The target is a WG repeat-containing protein from Streptomyces.

Target sequence: MTPHRPVPSAPYAVPVTGREPFGTRLALVDPEGALVRAPELGAVGPFHPDGDGGLVAPAADLAGRWGYLDGRGRWLDAPGLEWTGAFDGAGLSRFRRAGLFGYADASGAPVVPARFTGAEEFHHGLAAVRTEAAPATRIPRAGW

Starting minibinder sequence: MSNDPESSSLRPLAEKYEDSPEVYIILALVKQVKESSPEERKKPKRIAKGVIRRFARDHGLDADEYFKDLD

The predicted pose of the binder on its target:
């Protein structure tokens, strides 16, 4: 029944301190005050445009498992990464799985699979990476 | 009389609705508003009013009774 919705505003993260032994938990609310996500998140990074009219943010559950939330506070996939980073100016997020780094795009999909022992953010279209067999190298975003 | 959150109109609400995430969100936002400069409080105050209105509507309460804690 809703005809058309403008691009949603980013949810607001509210650090809730309660009676729980784990201290602060993050909830998400929308600009109108509706609950988007109960206080069940351990971390929420900044929301970034997803390139398709929506939003994406790195986040973690209370067990410290990382993944990505969409602009409605839903996991894009079940969280399970060792960590996910904020999206950079190239629209990529570093992530770590099984001790190795990769890069995900704003859909949460790996565009550089987890294969490097070290990885830096992209600057000017390049990122410094490391493997076991070689010193640090740089990879181009488009030619990885 | 004290103006701290423990003596506010929100304390009985938290006791009655202790299983509601919205009550704890309201308390956190009110605390954030009270700790912010007048410029910094604009966004959390607006969001707090929205949460309060929706919570009050859902439970048959008068939202206006709770807005004074944001001043």
């Amino acid at each position: 029944m809703t005809p058309h919705r403008p691009v949603p505003s980013a949810p607001y993260a509210v650090p809730v301190t309660g009676r729980e032994p784990f201290g602060t938990r993050l909830a998400l609310v929308d600009p109108e005050g509706a609950l988007v996500r109960a206080p069940e998140l351990g971390a929420v990074g900044p929301f970034h445009p997803d390139g398709d009219g929506g939003l994406v943010a790195p986040a973690a559950d209370l067990a410290g498992r990382w993944g990505y939330l969409d602009g409605r506070g839903r996991w894009l996939d079940a969280p399970g990464l060792e960590w996910t980073g904020a999206f950079d100016g190239a629209g990529l997020s570093r992530f770590r799985r099984a001790g190795l780094f990769g890069y995900a795009d704003a859909s949460g999909a790996p565009v550089v699979p987890a294969r490097f022992t070290g990885a830096e953010e992209f600057h000017h279209g390049l990122a410094a990476v490391r493997t076991e067999a070689a010193p640090a190298t740089r990879i181009p975003r488009a030619g990885w | 009389m004290s103006n701290d959150p423990e003596s506010s109109s929100l304390r009985p609400l938290a006791e009655k609705y202790e299983d509601s995430p919205e009550v704890y969100i309201i308390l956190a936002l009110v605390k954030q508003v009270k700790e912010s400069s007048p410029e910094e409080r604009k966004k959390p105050k607006r969001i707090a009013k929205g949460v309060i209105r929706r919570f009050a509507r859902d439970h048959g309460l008068d939202a206006d009774e709770y807005f004074k804690d944001l001043d």

All structures and outcomes here are computed predictions about the interface, and none has been tested by experiment.

The first mutant of the binder, Ile25Met/Leu29Phe, is predicted to be strongly deleterious. Both positions lie in helix 2, where Ile25 rests on the target's Val14, Ala27 and Val29, and Leu29 on its Tyr12 and Val14. The mutant has no reliable binding pose. The replacements are still hydrophobic, so their length or shape may be the problem. The starting sequence remains the working design.

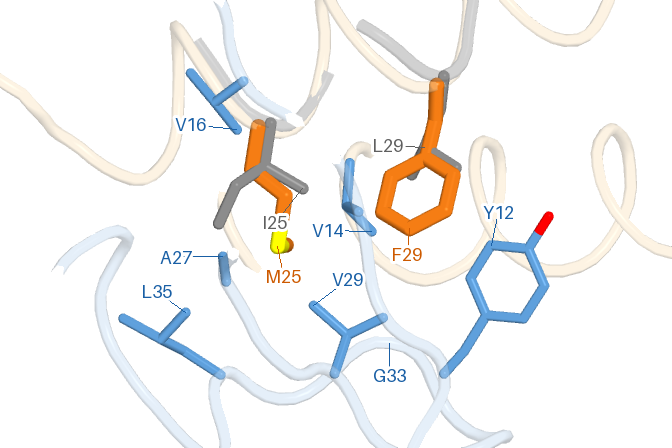
Ile25Met/Leu29Phe laid onto the earlier pose near target Tyr12, Val14, Ala27 and Val29, with old side chains gray, new ones orange and target residues blue. Each close-up shows one of several predicted models, with close polar atoms joined by dashes; the description keeps to bonds found in a majority of the models.

Tyr24Ala/Pro44Glu is predicted to be deleterious. In helix 2, Tyr24 grazes target Val16 and Arg19, while alanine grazes only Val16. In helix 3, Glu44 forms a hydrogen bond to target Tyr12, which proline hardly reached. However, binder Ile47 loses target Val29 and binder Arg54 loses target Gly33, suggesting that the new bond does not repay the disturbed packing.

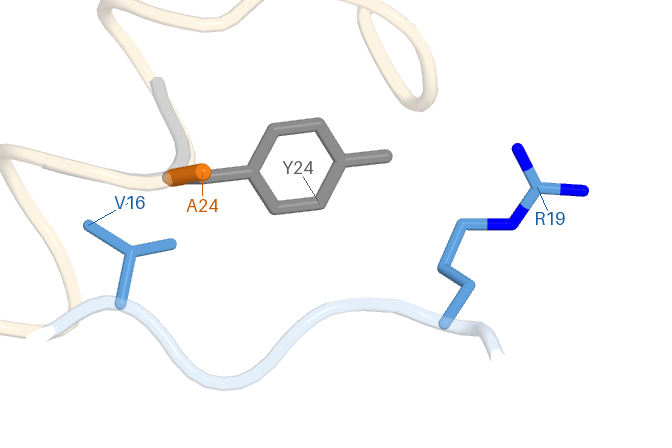
Tyr24Ala beside target Val16 and Arg19.

For Ile25Tyr/Ile47Val, the predicted effect is strongly deleterious. Both isoleucines originally meet target Val29, with Ile47 in helix 3 also covering target Tyr12, and the mutant cannot be placed with confidence. A bulky ring may crowd the target's strands while the shorter valine leaves a gap, but their effects cannot be separated.

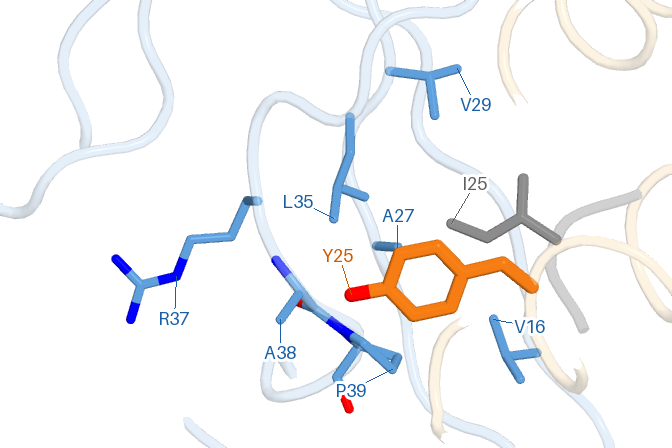
Ile25Tyr among target Val16, Ala27, Val29 and Leu35.

Glu18Pro/Tyr24Phe is predicted to be deleterious. Glu18, in a binder loop, forms a salt bridge with target Arg19, whereas proline makes no lasting contact. Phe24, lacking tyrosine's hydroxyl, still brushes target Val16 but no longer Arg19. Losing these polar groups near the arginine plausibly accounts for the cost in this design.

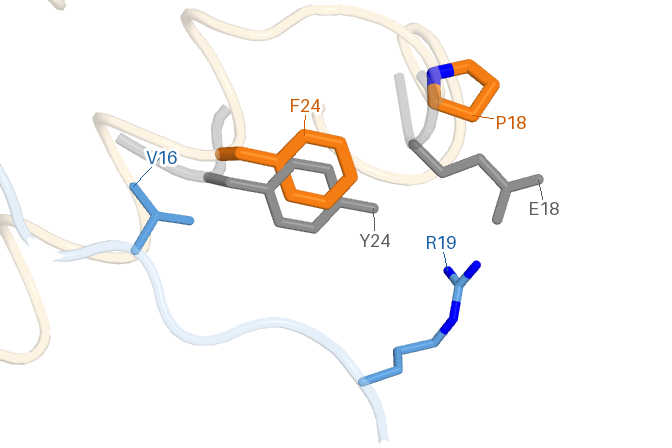
Glu18Pro/Tyr24Phe with target Val16 and Arg19.

The mutant Ile25Arg/Gln32Glu is predicted to be strongly deleterious. It puts a long, charged side chain where Ile25 met a hydrophobic patch, and it changes the helix 2 glutamine that hydrogen-bonds to target Tyr12. No dependable pose emerges. Burying a charge is costly, which makes arginine a likely cause, although the glutamate may contribute.

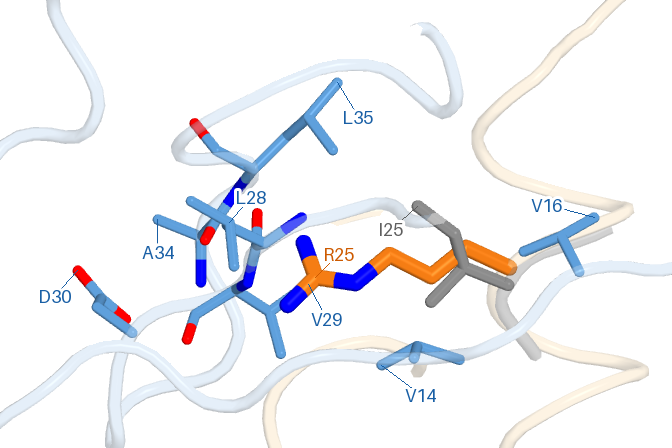
Ile25Arg laid onto the earlier pose near target Val14, Val16, Val29 and Leu35.

Val51Gly/Arg54Val, in helix 3, is predicted to be strongly deleterious. In the working design, Val51 lies against target Gly33, and Arg54 against target Gly33 and Ala34. With both replaced, the binder's placement becomes uncertain. Glycine removes a side chain and tends to loosen helices, and valine has little of arginine's reach, so the hold on this target loop probably suffers.

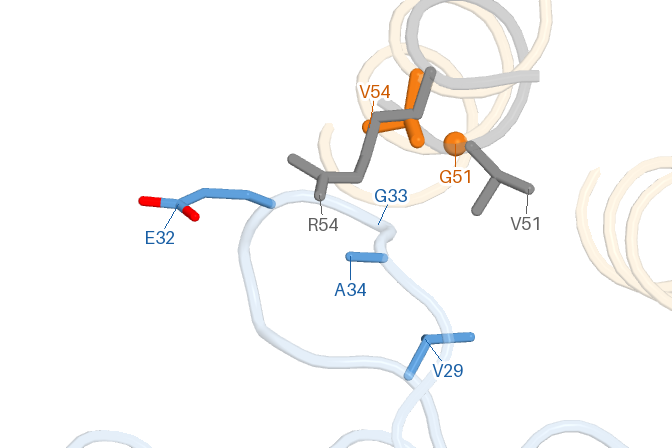
Val51Gly/Arg54Val facing target Val29, Glu32, Gly33 and Ala34.

Tyr24Gln/Lys43Ile is predicted to be beneficial and becomes the working design. Gln24 keeps a light touch on target Val16 and now skims target Pro39 instead of Arg19. In helix 3, Ile43 sits against target Tyr12 as lysine did. An uncharged, branched side chain may suit that aromatic ring better, but the contacts change little and neither substitution can take the credit alone.

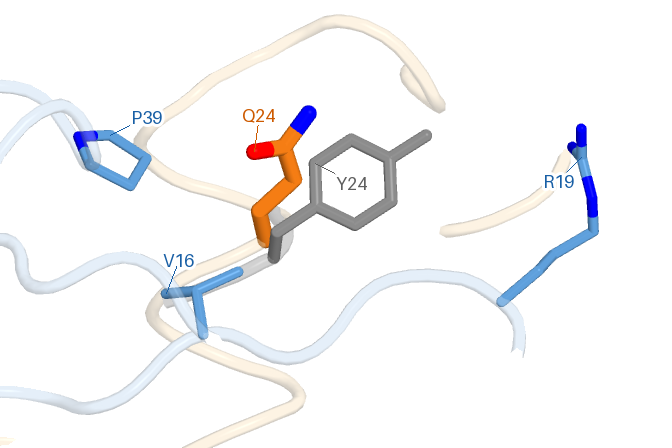
Tyr24Gln near target Val16, Arg19 and Pro39.

On this new background, Pro21Lys/Val51Thr is predicted to be strongly deleterious. Pro21 in helix 2 lightly touches target Leu35 and Pro39, and lysine retains only the touch on Leu35. Thr51 stays against target Gly33 and adds a hydrogen bond to its backbone. Elsewhere, binder Ile25 trades target Val29 for Leu35, and binder Ala28 loses target Val16, so helix 2 may be seated less well.

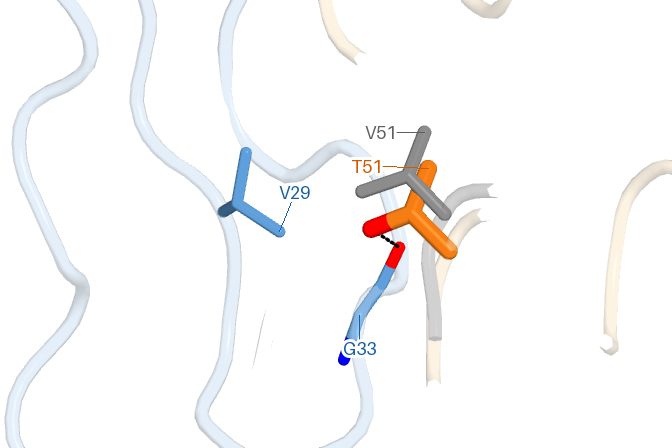
Val51Thr beside target Val29 and Gly33.

Val51Thr/Arg54Glu is predicted to be strongly deleterious too. Thr51 again bonds to the backbone of target Gly33, while Glu54 keeps target Ala34 but gives up Gly33. Binder Gln24 and Gln32 gain packing on target Val16 and Tyr12 respectively, yet binder Ala28 again loses Val16. The repetition casts suspicion on a polar residue at 51, though threonine is never tested alone.

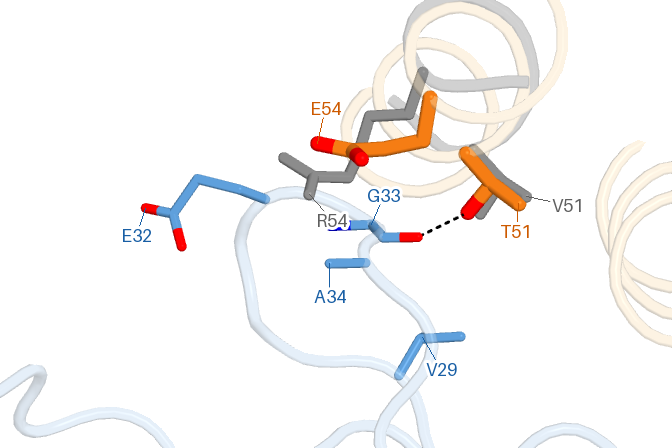
Val51Thr/Arg54Glu with target Val29, Glu32, Gly33 and Ala34.

With Gln24Tyr/Pro44Ala, the prediction is strongly deleterious. The restored tyrosine leans more firmly on target Val16 than glutamine does, and Ala44, like proline, only grazes target Tyr12. These contacts do not explain the drop. Proline may help shape helix 3, since both mutants that replace it fare worse, but both also change position 24.

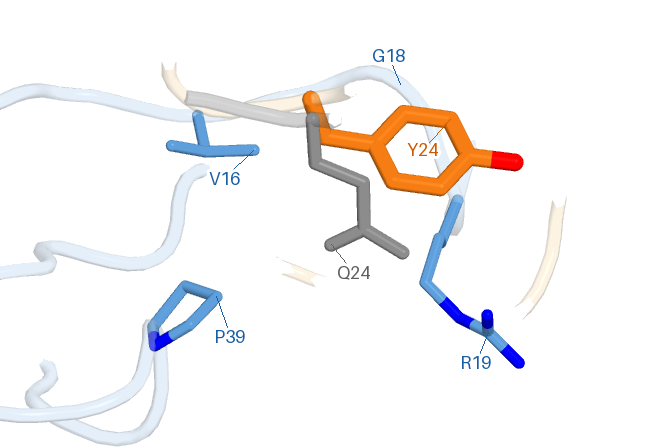
Gln24Tyr near target Val16, Gly18, Arg19 and Pro39.

Ile25Val/Ile47Leu is predicted to be beneficial, and both substitutions join the working design. Val25 rests on target Leu35 instead of Val14, Ala27 and Val29. Leu47 keeps target Tyr12 and Pro31 but releases Val29. Binder Glu22 now meets target Leu35, and binder Gln24 hydrogen-bonds to target Arg25, while binder Gln32 loses its bond to Tyr12. These modest changes in hydrophobic shape may let the helices settle into a better overall fit.

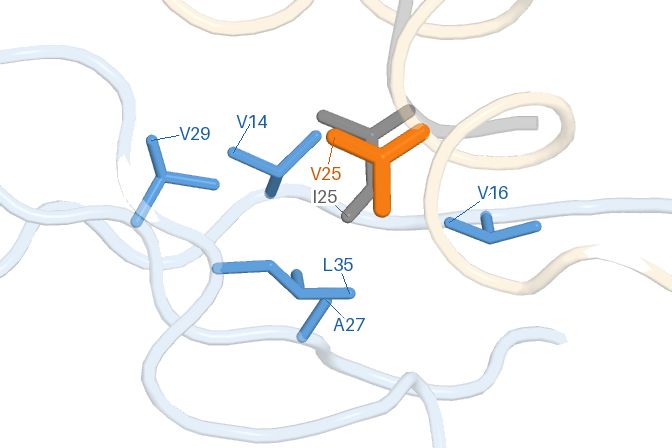
Ile25Val among target Val14, Ala27, Val29 and Leu35.

Glu18Pro/Pro21Asp is predicted to be neutral and is not kept. Glu18 has no persistent target contact in the current working design, and neither does its replacement. With no salt bridge left to lose, proline may be easier to accept than before. Asp21 holds target Pro39 but drops Leu35 and Ala38, and binder Val25 also loses Leu35, all at no evident net cost.

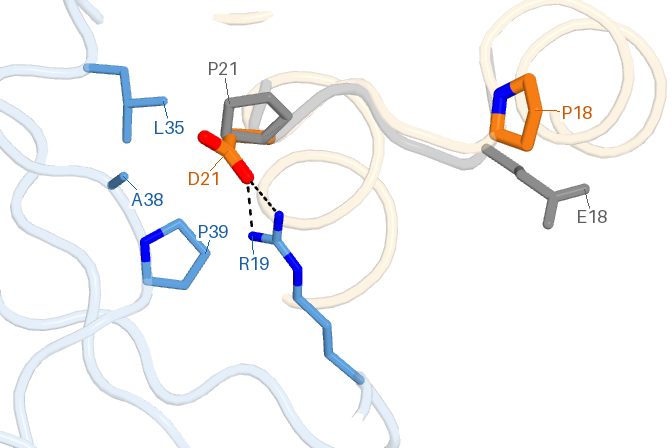
Glu18Pro/Pro21Asp with target Arg19, Leu35, Ala38 and Pro39.

The pair Val23Ala/Gly50Leu is also predicted to be neutral. Position 23 in helix 2 has no stable target contact with either side chain. In helix 3, Leu50 lies against target Glu32 and Gly33, which glycine scarcely reached. Binder Val25 gains target Val14, while binder Leu29 packs against target Tyr12 and binder Gln32 hydrogen-bonds to it. The added contacts bring no predicted advantage, and the working design stands.

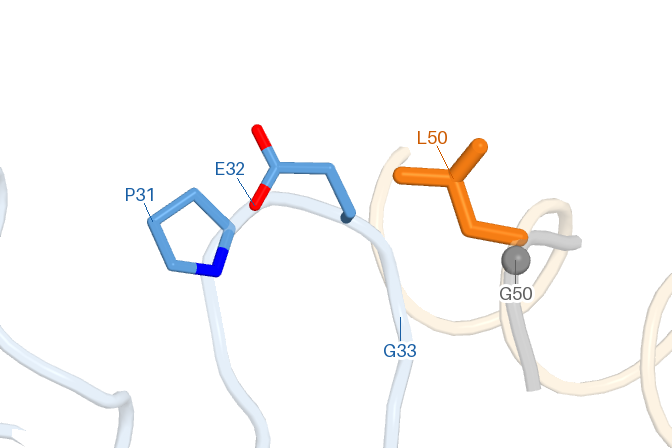
Gly50Leu beside target Pro31, Glu32 and Gly33.

Combined as Pro21Asp/Gly50Leu, two of those substitutions are again predicted to be neutral and are left behind. Asp21 retains only target Pro39, and Leu50 meets target Glu32. Binder Val25, Leu29 and Gln32 gain the same contacts as in the previous mutant. Positions 21 and 50 appear to tolerate these side chains without profiting from them.

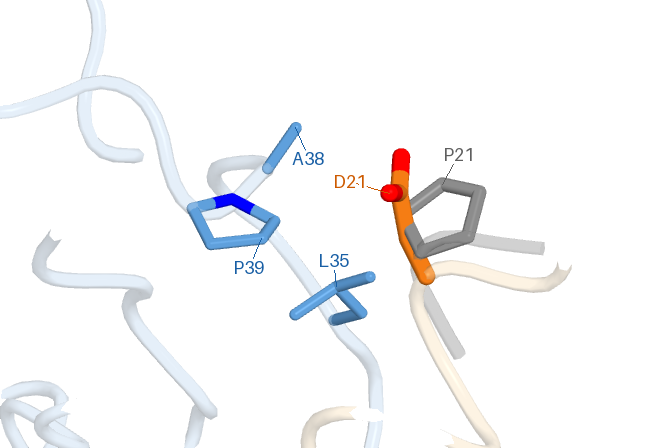
Pro21Asp near target Leu35, Ala38 and Pro39.

Pro21Val/Glu22Ile is predicted to be deleterious. Val21 keeps target Ala38 and Pro39 but loses Leu35. Next to it in helix 2, Ile22 only skims that leucine where glutamate packed against it, and binder Val25 loses it as well. The neutral Asp21 mutants retain Glu22, so the broader retreat from target Leu35 may be what matters here.

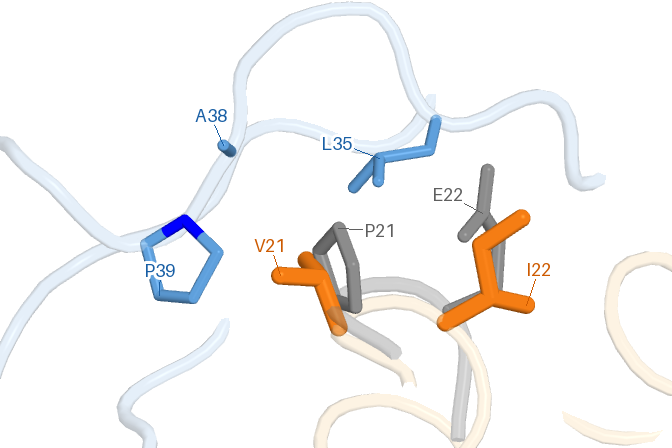
Pro21Val/Glu22Ile facing target Leu35, Ala38 and Pro39.

For Leu47Met/Arg54Lys, the predicted effect is deleterious. Met47 touches target Tyr12 and Pro31 just as leucine does, while Lys54 keeps target Ala34 but loses Gly33. Binder Val25 and Val51 gain target Val14 and Val29 respectively, and binder Gln32 regains its hydrogen bond to target Tyr12, but these do not compensate. Methionine's flexibility or the loss of arginine's broad, flat end could be responsible.

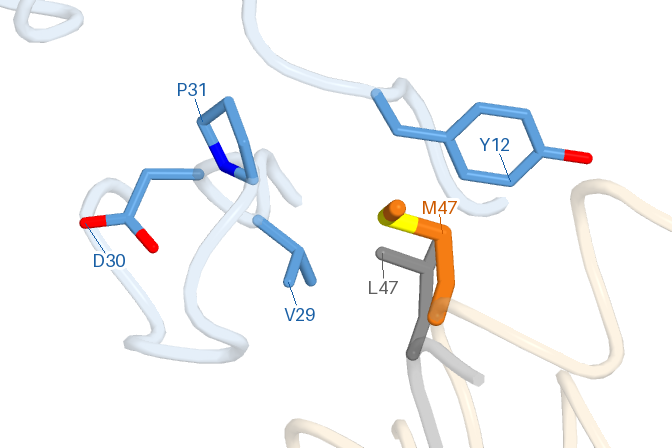
Leu47Met among target Tyr12, Val29, Asp30 and Pro31.

The best design overall is therefore Tyr24Gln/Ile25Val/Lys43Ile/Ile47Leu. Its interface is modelled with confidence and is predicted to be far better than that of the starting design.

Final sequence: MSNDPESSSLRPLAEKYEDSPEVQVILALVKQVKESSPEERKIPKRLAKGVIRRFARDHGLDADEYFKDLD

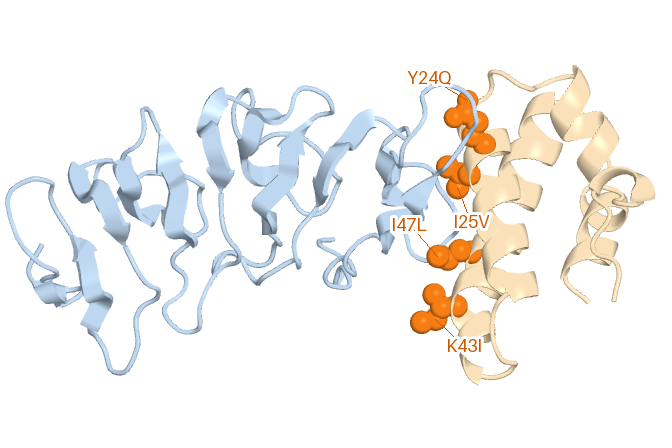
The whole final complex, with the target pale blue, the binder pale orange and side chains that differ from the start as orange spheres.

The predictions favor a binder that lays two helices across this target's largely hydrophobic strands and neighboring loops. On helix 2, Pro21, Glu22 and Val25 gather around target Leu35, with Pro21 also reaching target Ala38 and Pro39. Binder Ala28 and Leu29 cover target Val16 and Val14, and Gln24 offers a polar amide to target Arg25. Position 25 appears to need a compact, branched hydrophobic residue, while position 21 accepts aspartate as well as proline.

On helix 3, the favored arrangement places the aliphatic Ile43 and Leu47 against target Tyr12, with binder Arg46 hydrogen-bonding to that tyrosine and Leu47 extending to target Pro31. A small hydrophobic Val51 and a long Arg54 cover the target loop at Gly33 and Ala34.

Because every substitution comes paired with another, the warnings about single residues are inferences. The predictions argue against long or bulky side chains at binder position 25, glycine or threonine at 51, replacing Pro44 or Arg54, and pulling helix 2 away from target Leu35. They favor preserving the fit of both helices over adding a hydrogen bond or extra packing at any one site.